# Side-chain changes in a minibinder against a hydrogenase delta subunit

The target was the delta subunit of coenzyme F420-reducing hydrogenase from Methanomicrobiales.

Target sequence: MDGLFPEIIIAGVGNELFGDDGFGPVVIRALADYELPDNVKAMDVGLGGPHLIFSMLDPEVTKKLIIVDAMDFGGKPGDVTKIPADLLPEGRGERYMDAHSGNLLDPIGRLKGKMDIVIIGCQPGYIPAPDSEDFALELSPEVQGAVPKTVTVILQELES

Starting minibinder sequence: NERLKRVLRRFVRIARRRRVSPRARDVMLGVFQGVMRDPDEDALAKLEKNPEKWMDKIIEMAGKLPPVEAAEAVLEAIRNA

Computed backbone of the complex, before any changes:
Amino acid sequence: MDGLFPEIIIAGVGNELFGDDGFGPVVIRALADYELPDNVKAMDVGLGGPHLIFSMLDPEVTKKLIIVDAMDFGGKPGDVTKIPADLLPEGRGERYMDAHSGNLLDPIGRLKGKMDIVIIGCQPGYIPAPDSEDFALELSPEVQGAVPKTVTVILQELES
Amino acid sequence: NERLKRVLRRFVRIARRRRVSPRARDVMLGVFQGVMRDPDEDALAKLEKNPEKWMDKIIEMAGKLPPVEAAEAVLEAIRNA
């Protein structure tokens, strides 16, 4: 595949300086141990947020967007779930609305109907407040334990 | 890494005192994420030694470049200093 745009994007969202908010990036790094199909690109979105994702896609080529993120869906820390983007509440809850991350869900909503969008969320145990001086540079044990099963969920999603 | 946390806390306090924009704060966090992912004791030492200088650079790059490119430019500048 020699095109500029992949058919499937796996985007890891979050910030590793803030504990379990680093889940997405950690999963993306774990995927580096796997040989992904040529039509798939995994990326750590980091600071880029929605605009970085949009720079790497073309709706005529890119047919699937898998977003990996820490998400409060009322589970236990380390629980992993898949949510179609159109079933998410308006706004991404408190964490998605923090001042420095921007609002990811509004821009992604503009892609509805143009491609398949799936969010794979892990319930966090601990995320320091954005203005906190109490940084956490590692995932909690429960969320770290969720990394391998999330990789499995991602690989299965690539087969569907 | 306790040193990285200590230096980052100092930068957070500077950013708060100077009331930097949310964009500049994001660039600052991206710089420290970069140091955490590719540990670089020399870069961390330079950040610790001259925090006001590097905050000036963070603010400058945040005004000129998108956040990802800005953080990368600051990291490159630190590593070449």

Binding was never measured, and every structure and outcome described here is a computed prediction.

## Step 1: Leu8Met

Leu8, in the binder's first helix, rested against the target's Leu17 and Phe135. Changing it to methionine was predicted to be neutral, so the starting design remained the current lead. Met8 reached the same partners, which suggested that either hydrophobic side chain could fill this space.

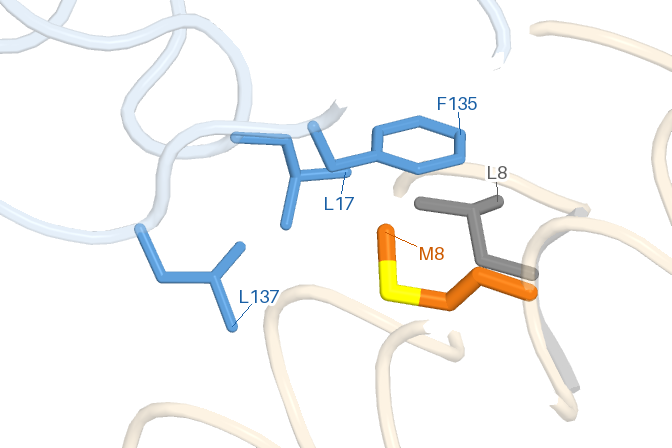
Leu8Met, with the old side chain in gray, the new one in orange, and target residues Leu17, Phe135 and Leu137 in blue. Dashes in these pictures mark polar contacts in a single prediction; the discussion ignores those that don't recur across predictions.

## Step 2: Arg37Tyr

In the binder's second helix, Arg37 formed salt bridges with target Glu16 and Asp44, while lying near the like charge of target Arg29. Tyrosine here was predicted to be deleterious and was not kept. The variant could not be placed reliably on the target, leaving its contacts unknown. Pairing with the acidic residues probably mattered more than any repulsion from the target's arginine.

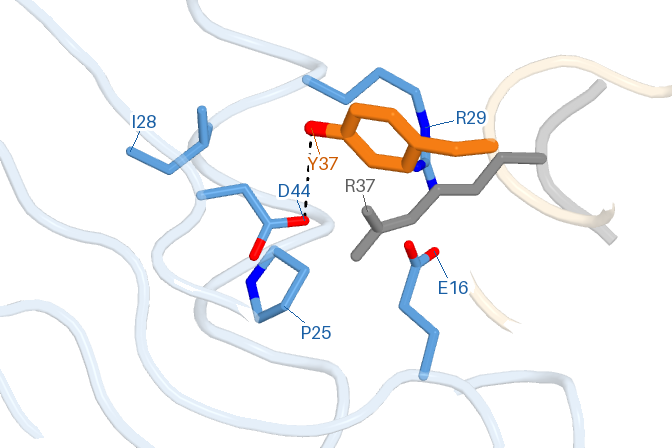
Arg37Tyr, shown with target residues Glu16, Pro25, Ile28, Arg29 and Asp44.

## Step 3: Arg13Tyr

Binder Arg13, in the first helix, lay against target Glu133 and made a salt bridge with it. The change to tyrosine was predicted to be deleterious, and arginine stayed. Again, no dependable arrangement of the complex emerged. The likely cost was the lost charge, since tyrosine can hydrogen-bond to a carboxylate but cannot form an ion pair with it.

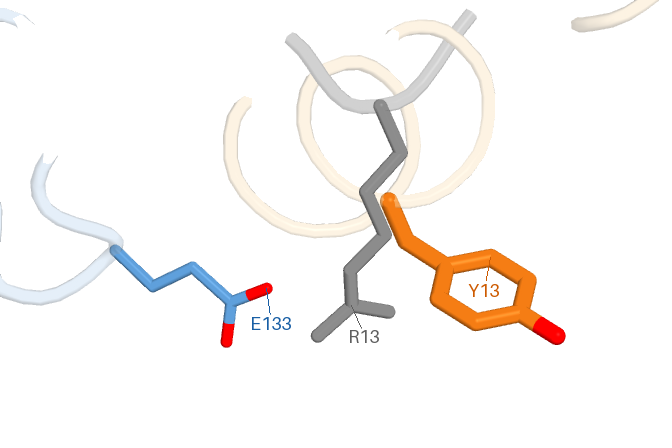
Arg13Tyr beside the target's Glu133.

## Step 4: Val12Thr

Val12, also in the binder's first helix, contacted target Phe135. Threonine was predicted to be beneficial, and this variant became the current lead. Thr12 still met Phe135, so the contacts alone did not explain the gain. Threonine has nearly the shape of valine, with a hydroxyl replacing a methyl group, and that polarity may have suited a target loop that also carried Asp131 and Glu133.

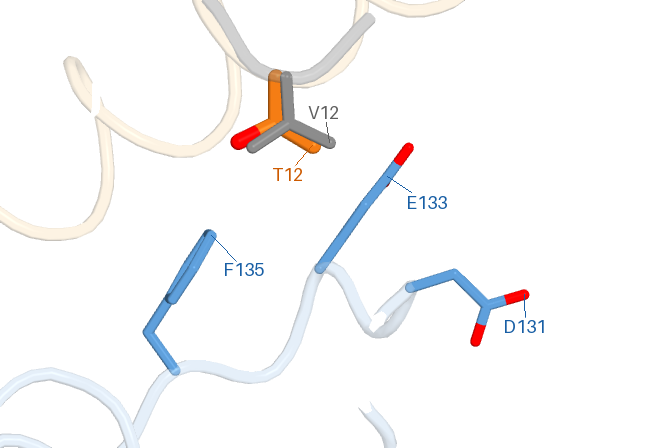
Val12Thr with target residues Asp131, Glu133 and Phe135.

## Step 5: Phe32Met

Phe32, in the binder's second helix, only grazed target Leu17. With methionine in its place the predicted effect was neutral, and the current lead stood. Met32 was just as marginally engaged, although elsewhere binder Leu4 came into contact with target Leu137. So light a contact at position 32 probably gave little basis for preferring either nonpolar side chain.

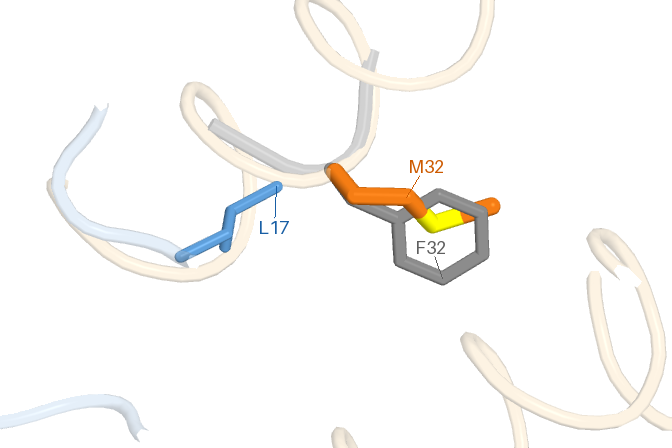
Phe32Met near the target's Leu17.

## Step 6: Gln33Glu, Ile59Lys and Pro67Leu

In the current lead, Gln33 of the second helix hydrogen-bonded to target Asn15 and leaned on target Leu17. Binder Ile59, in the fourth helix, had no lasting contact with the target, while Pro67, in the fifth, sat against target Leu47. Together, the three changes were predicted to be strongly deleterious, and all were dropped.

Glu33 now lay against target Leu47, Lys59 still had no regular partner on the target, and Leu67 merely brushed target Ala99. Binder Arg37 was also no longer close to target Arg29. A new negative charge near an acidic surface, the loss of the proline's packing, or a lysine unsettling the binder's fold could each have contributed, and this step could not separate them.

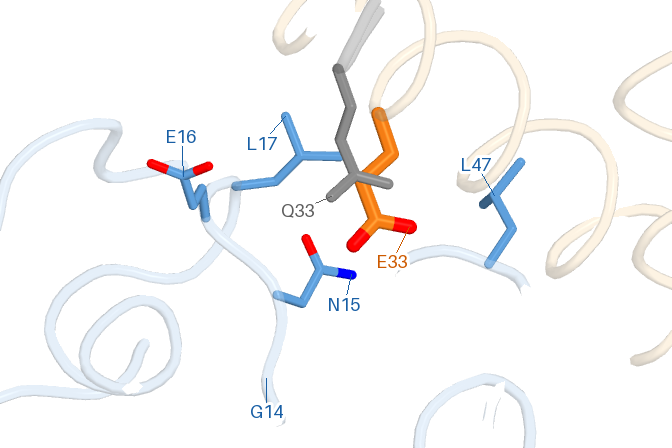
Gln33Glu with target residues Gly14, Asn15, Glu16, Leu17 and Leu47.

## Step 7: Asn1Leu

Asn1, at the binder's amino terminus, made only glancing contact with target Leu137 and Glu138. Leucine was predicted to be deleterious and was set aside. Leu1 did settle more closely against both residues, but binder Arg16 lost its hydrogen bond to the backbone of target Asp131. Chain ends are often mobile, so the added packing may have been worth too little to offset a disturbance farther along the helix.

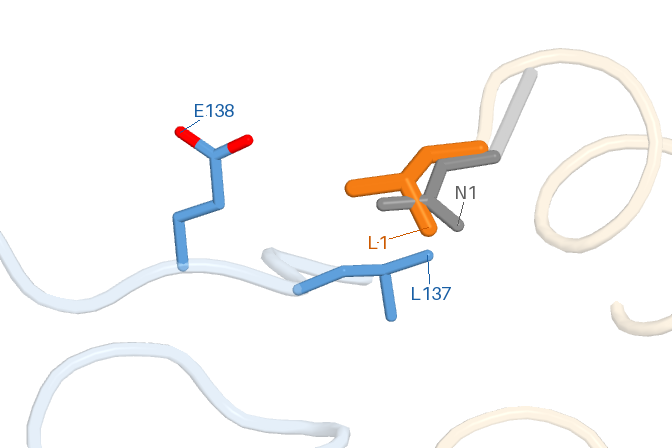
Asn1Leu alongside the target's Leu137 and Glu138.

## Step 8: Gly30Phe

Gly30, in the binder's second helix, lay just within reach of target Leu47. Introducing phenylalanine had a deleterious predicted effect, so glycine was retained. Despite its size, Phe30 only skimmed target Gly46 and Leu47. The contacts offered no clear cause, though the ring may have been awkward to accommodate while adding little useful packing.

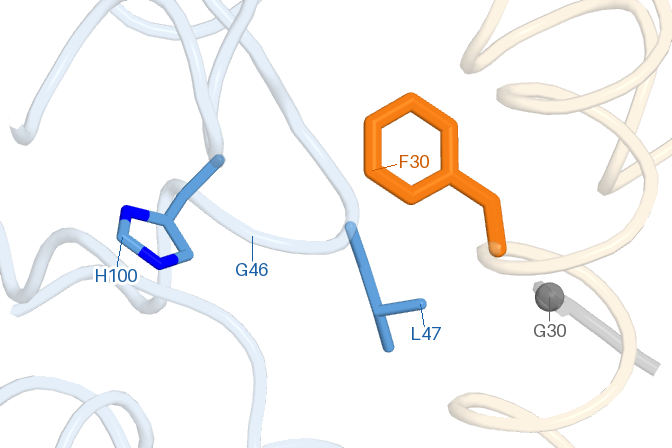
Gly30Phe with target residues Gly46, Leu47 and His100.

## Step 9: Leu29Tyr, Met36Leu and Pro66Gly

On the binder's second helix, Leu29 contacted target Leu17 and Phe18, and Met36 lay across target Glu16, Leu17 and Leu137. Pro66, in a binder loop, did not consistently meet the target. This combination was predicted to be beneficial, and all three changes passed into the current lead.

Tyr29 kept the leucine's partners and extended to target Phe135. Leu36 held on to Glu16 and Leu137 but left Leu17, and Gly66 remained unengaged. Elsewhere, binder Leu4 and Phe32 settled against target Leu137 and Leu17, respectively, while binder Arg25 lost a hydrogen bond to the backbone of target Pro130. An aromatic ring spanning hydrophobic residues from separate target loops was a plausible source of the gain, but none of these changes was tested alone.

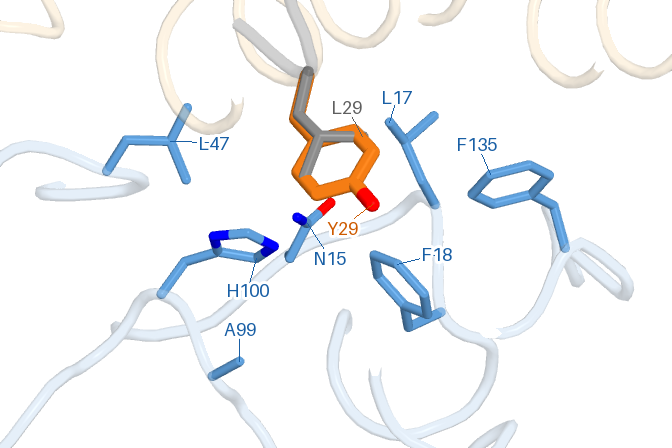
Leu29Tyr among target residues including Leu17, Phe18, Leu47 and Phe135.

## Step 10: Asp26Ala

Asp26, in the binder's second helix, had only a faint contact with target Leu47. Alanine was predicted to be deleterious and was not carried forward. Ala26 touched Leu47 just as faintly, leaving the result unexplained by direct contacts. The aspartate may have served a polar role that a methyl group could not supply.

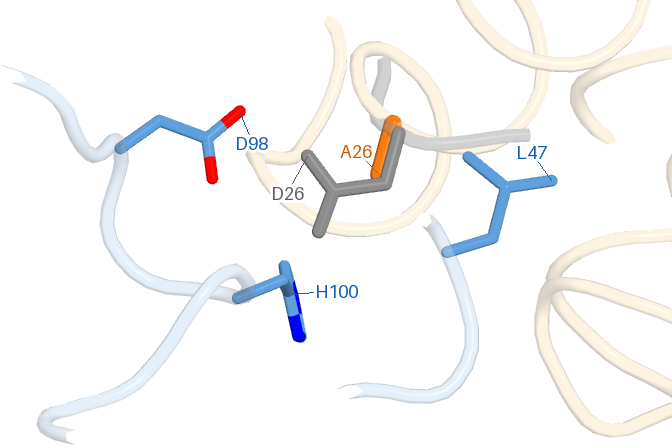
Asp26Ala with the target's Leu47, Asp98 and His100.

## Step 11: Arg9Leu

From the binder's first helix, Arg9 hydrogen-bonded to the backbone of target Glu133 and lay along both Glu133 and Phe135. The prediction for leucine was deleterious, so the current lead kept arginine. Leu9 retained only the packing against Glu133, and binder Tyr29 also lost touch with Phe135. Arginine probably did two jobs here, packing with its long stem and donating a hydrogen bond from its tip, whereas leucine was shorter and had no side-chain donor.

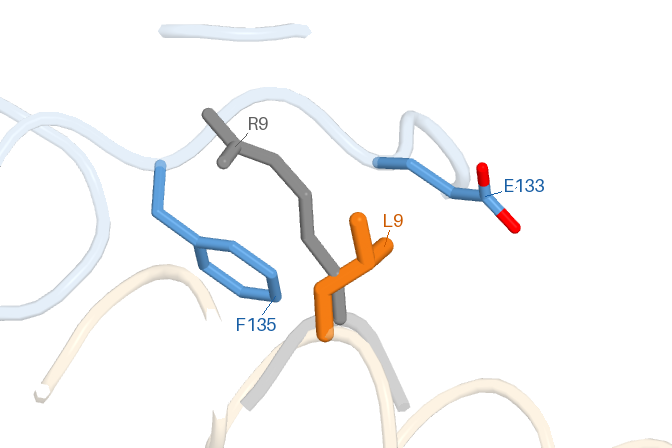
Arg9Leu beside target residues Glu133 and Phe135.

## Step 12: Gln33Ile

By this stage, binder Gln33 hydrogen-bonded to the backbone of target Glu16 and still rested on target Leu17. Isoleucine was predicted to be beneficial, making this variant the current lead. Ile33 contacted both Leu17 and Leu47 of the target, while binder Leu36 drew away from Glu16. A branched hydrocarbon linking these leucines seemed to be worth more than the hydrogen bond. Such a trade can be favorable because polar groups must give up bonds to water when they enter an interface.

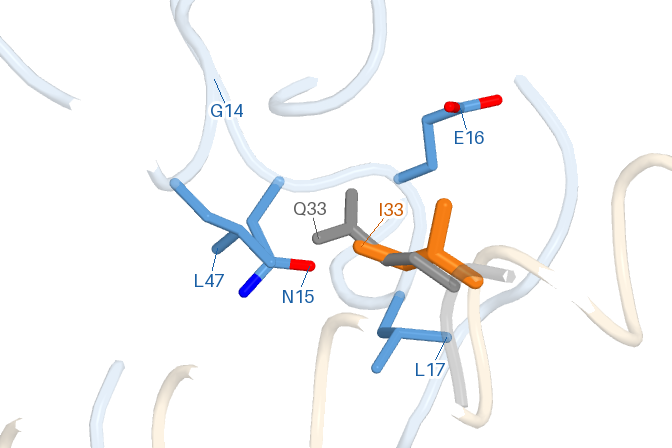
Gln33Ile with target residues Gly14, Asn15, Glu16, Leu17 and Leu47.

## Step 13: Thr12Tyr, Asp26Gln and Phe32Met

Binder Thr12, in the first helix, sat against target Phe135. In the second helix, Asp26 grazed target Leu47 and Phe32 rested on target Leu17. Taken together, the changes were predicted to be neutral, and none was adopted.

Tyr12 reached target Glu133 as well as Phe135, Gln26 met Leu47 more fully, and Met32 stayed on Leu17. Binder Val68 also gained contact with Leu47. In exchange, packing was lost between binder Arg9, Tyr29 and Ile33 and target Glu133, Phe135 and Leu47, respectively. The new side chains may simply have taken over surface that their neighbors had already covered, although opposing effects could also have cancelled.

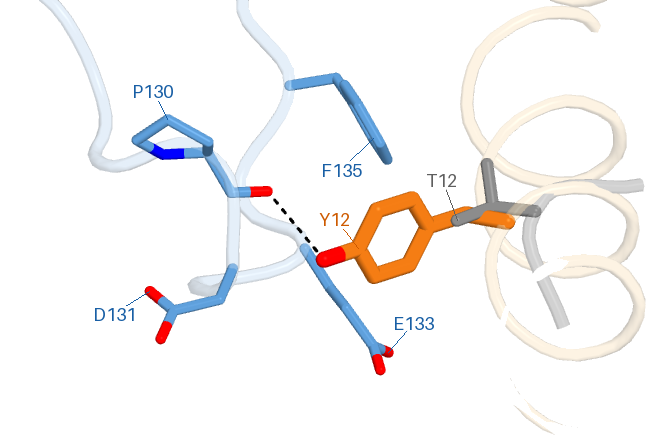
Thr12Tyr with the target's Pro130, Asp131, Glu133 and Phe135.

## Step 14: Ile33Met

Ile33, in the second helix of the current lead, spanned target Leu17 and Leu47. Replacing it with methionine was predicted to be deleterious, and isoleucine remained. Met33 kept Leu17 but contacted target Asn15 in place of Leu47. Nonpolar character alone thus appeared insufficient, and the longer, more flexible chain probably fitted between the leucines less well.

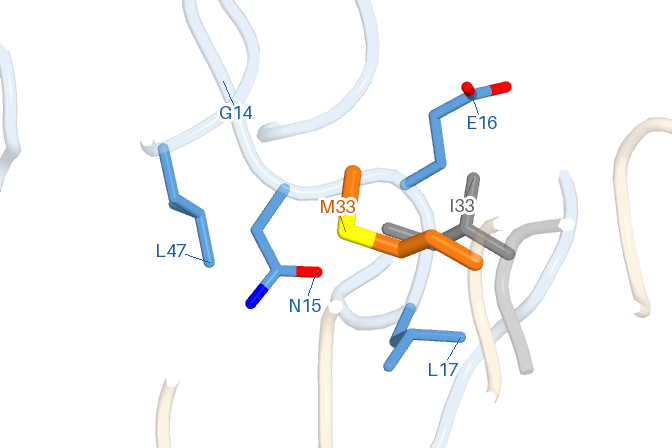
Ile33Met near target residues including Asn15, Leu17 and Leu47.

## Step 15: Ile33Glu

The same binder isoleucine, lying against target Leu17 and Leu47, was changed to glutamate. The predicted effect was strongly deleterious, and the current lead was unchanged. Glu33 contacted target Asn15 and Leu17 and hydrogen-bonded to the backbone of target Glu16, but no longer met Leu47. Binder Lys5, Leu36 and Val68 gained contacts with target Phe135, Glu16 and Leu47, respectively.

These additions evidently did not compensate, probably because a carboxylate was being partly buried beside a leucine and near the acidic Glu16. Glutamate at this position had also been present in step 6, which was consistent with this reading without clearing the other changes made there.

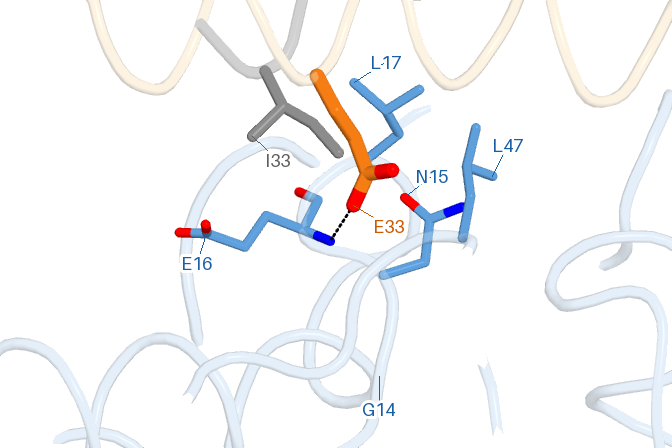
Ile33Glu near target residues including Asn15, Glu16, Leu17 and Leu47.

## The final design

The best design overall was the one from step 12, which carried Val12Thr, Leu29Tyr, Gln33Ile, Met36Leu and Pro66Gly. It ranked far above the starting design, and its interface was predicted with confidence.

Final sequence: NERLKRVLRRFTRIARRRRVSPRARDVMYGVFIGVLRDPDEDALAKLEKNPEKWMDKIIEMAGKLGPVEAAEAVLEAIRNA

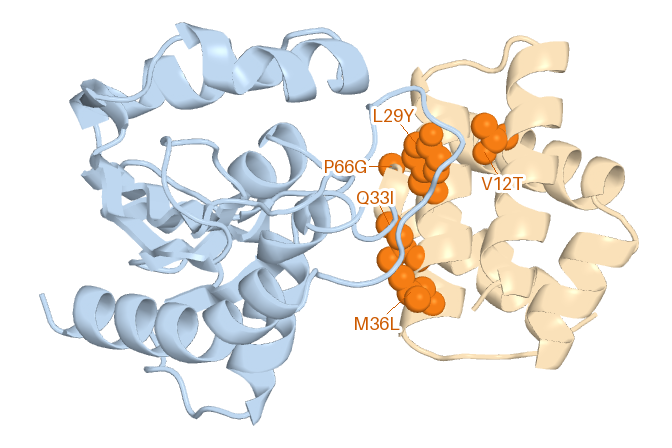
The whole final complex, with the target in pale blue, the binder in pale orange, and side chains that differ from the start as orange spheres.

## What the predictions favored

The predictions favored a binder whose first two helices covered a hydrophobic patch built from the target's loop residues Leu17, Phe18, Leu47, Phe135 and Leu137. Binder Leu4, Leu8, Tyr29, Phe32, Ile33 and Leu36 supplied most of that cover. Position 33 showed the clearest preference, with branched, nonpolar isoleucine ranking above glutamine and methionine and far above glutamate. Position 12 favored threonine over valine, while methionine was tolerated at positions 8 and 32. Tyr29 and Leu36 were supported only as a group with Gly66.

Around this patch, the favored design met acidic residues with positive charge. Binder Arg13 and Arg16 paired with target Glu133, and binder Arg37 with target Glu16 and Asp44. The long side chains of binder Lys5 and Arg9 combined packing with hydrogen bonds to the target's backbone.

The predictions argued against giving up arginine at binder positions 9, 13 or 37, and especially against a negative charge at 33. They also disfavored phenylalanine at 30, alanine at 26 and leucine at the amino terminus. Added contacts alone were a poor guide, and the better designs appeared to match each side chain's shape and charge to the part of the target it faced.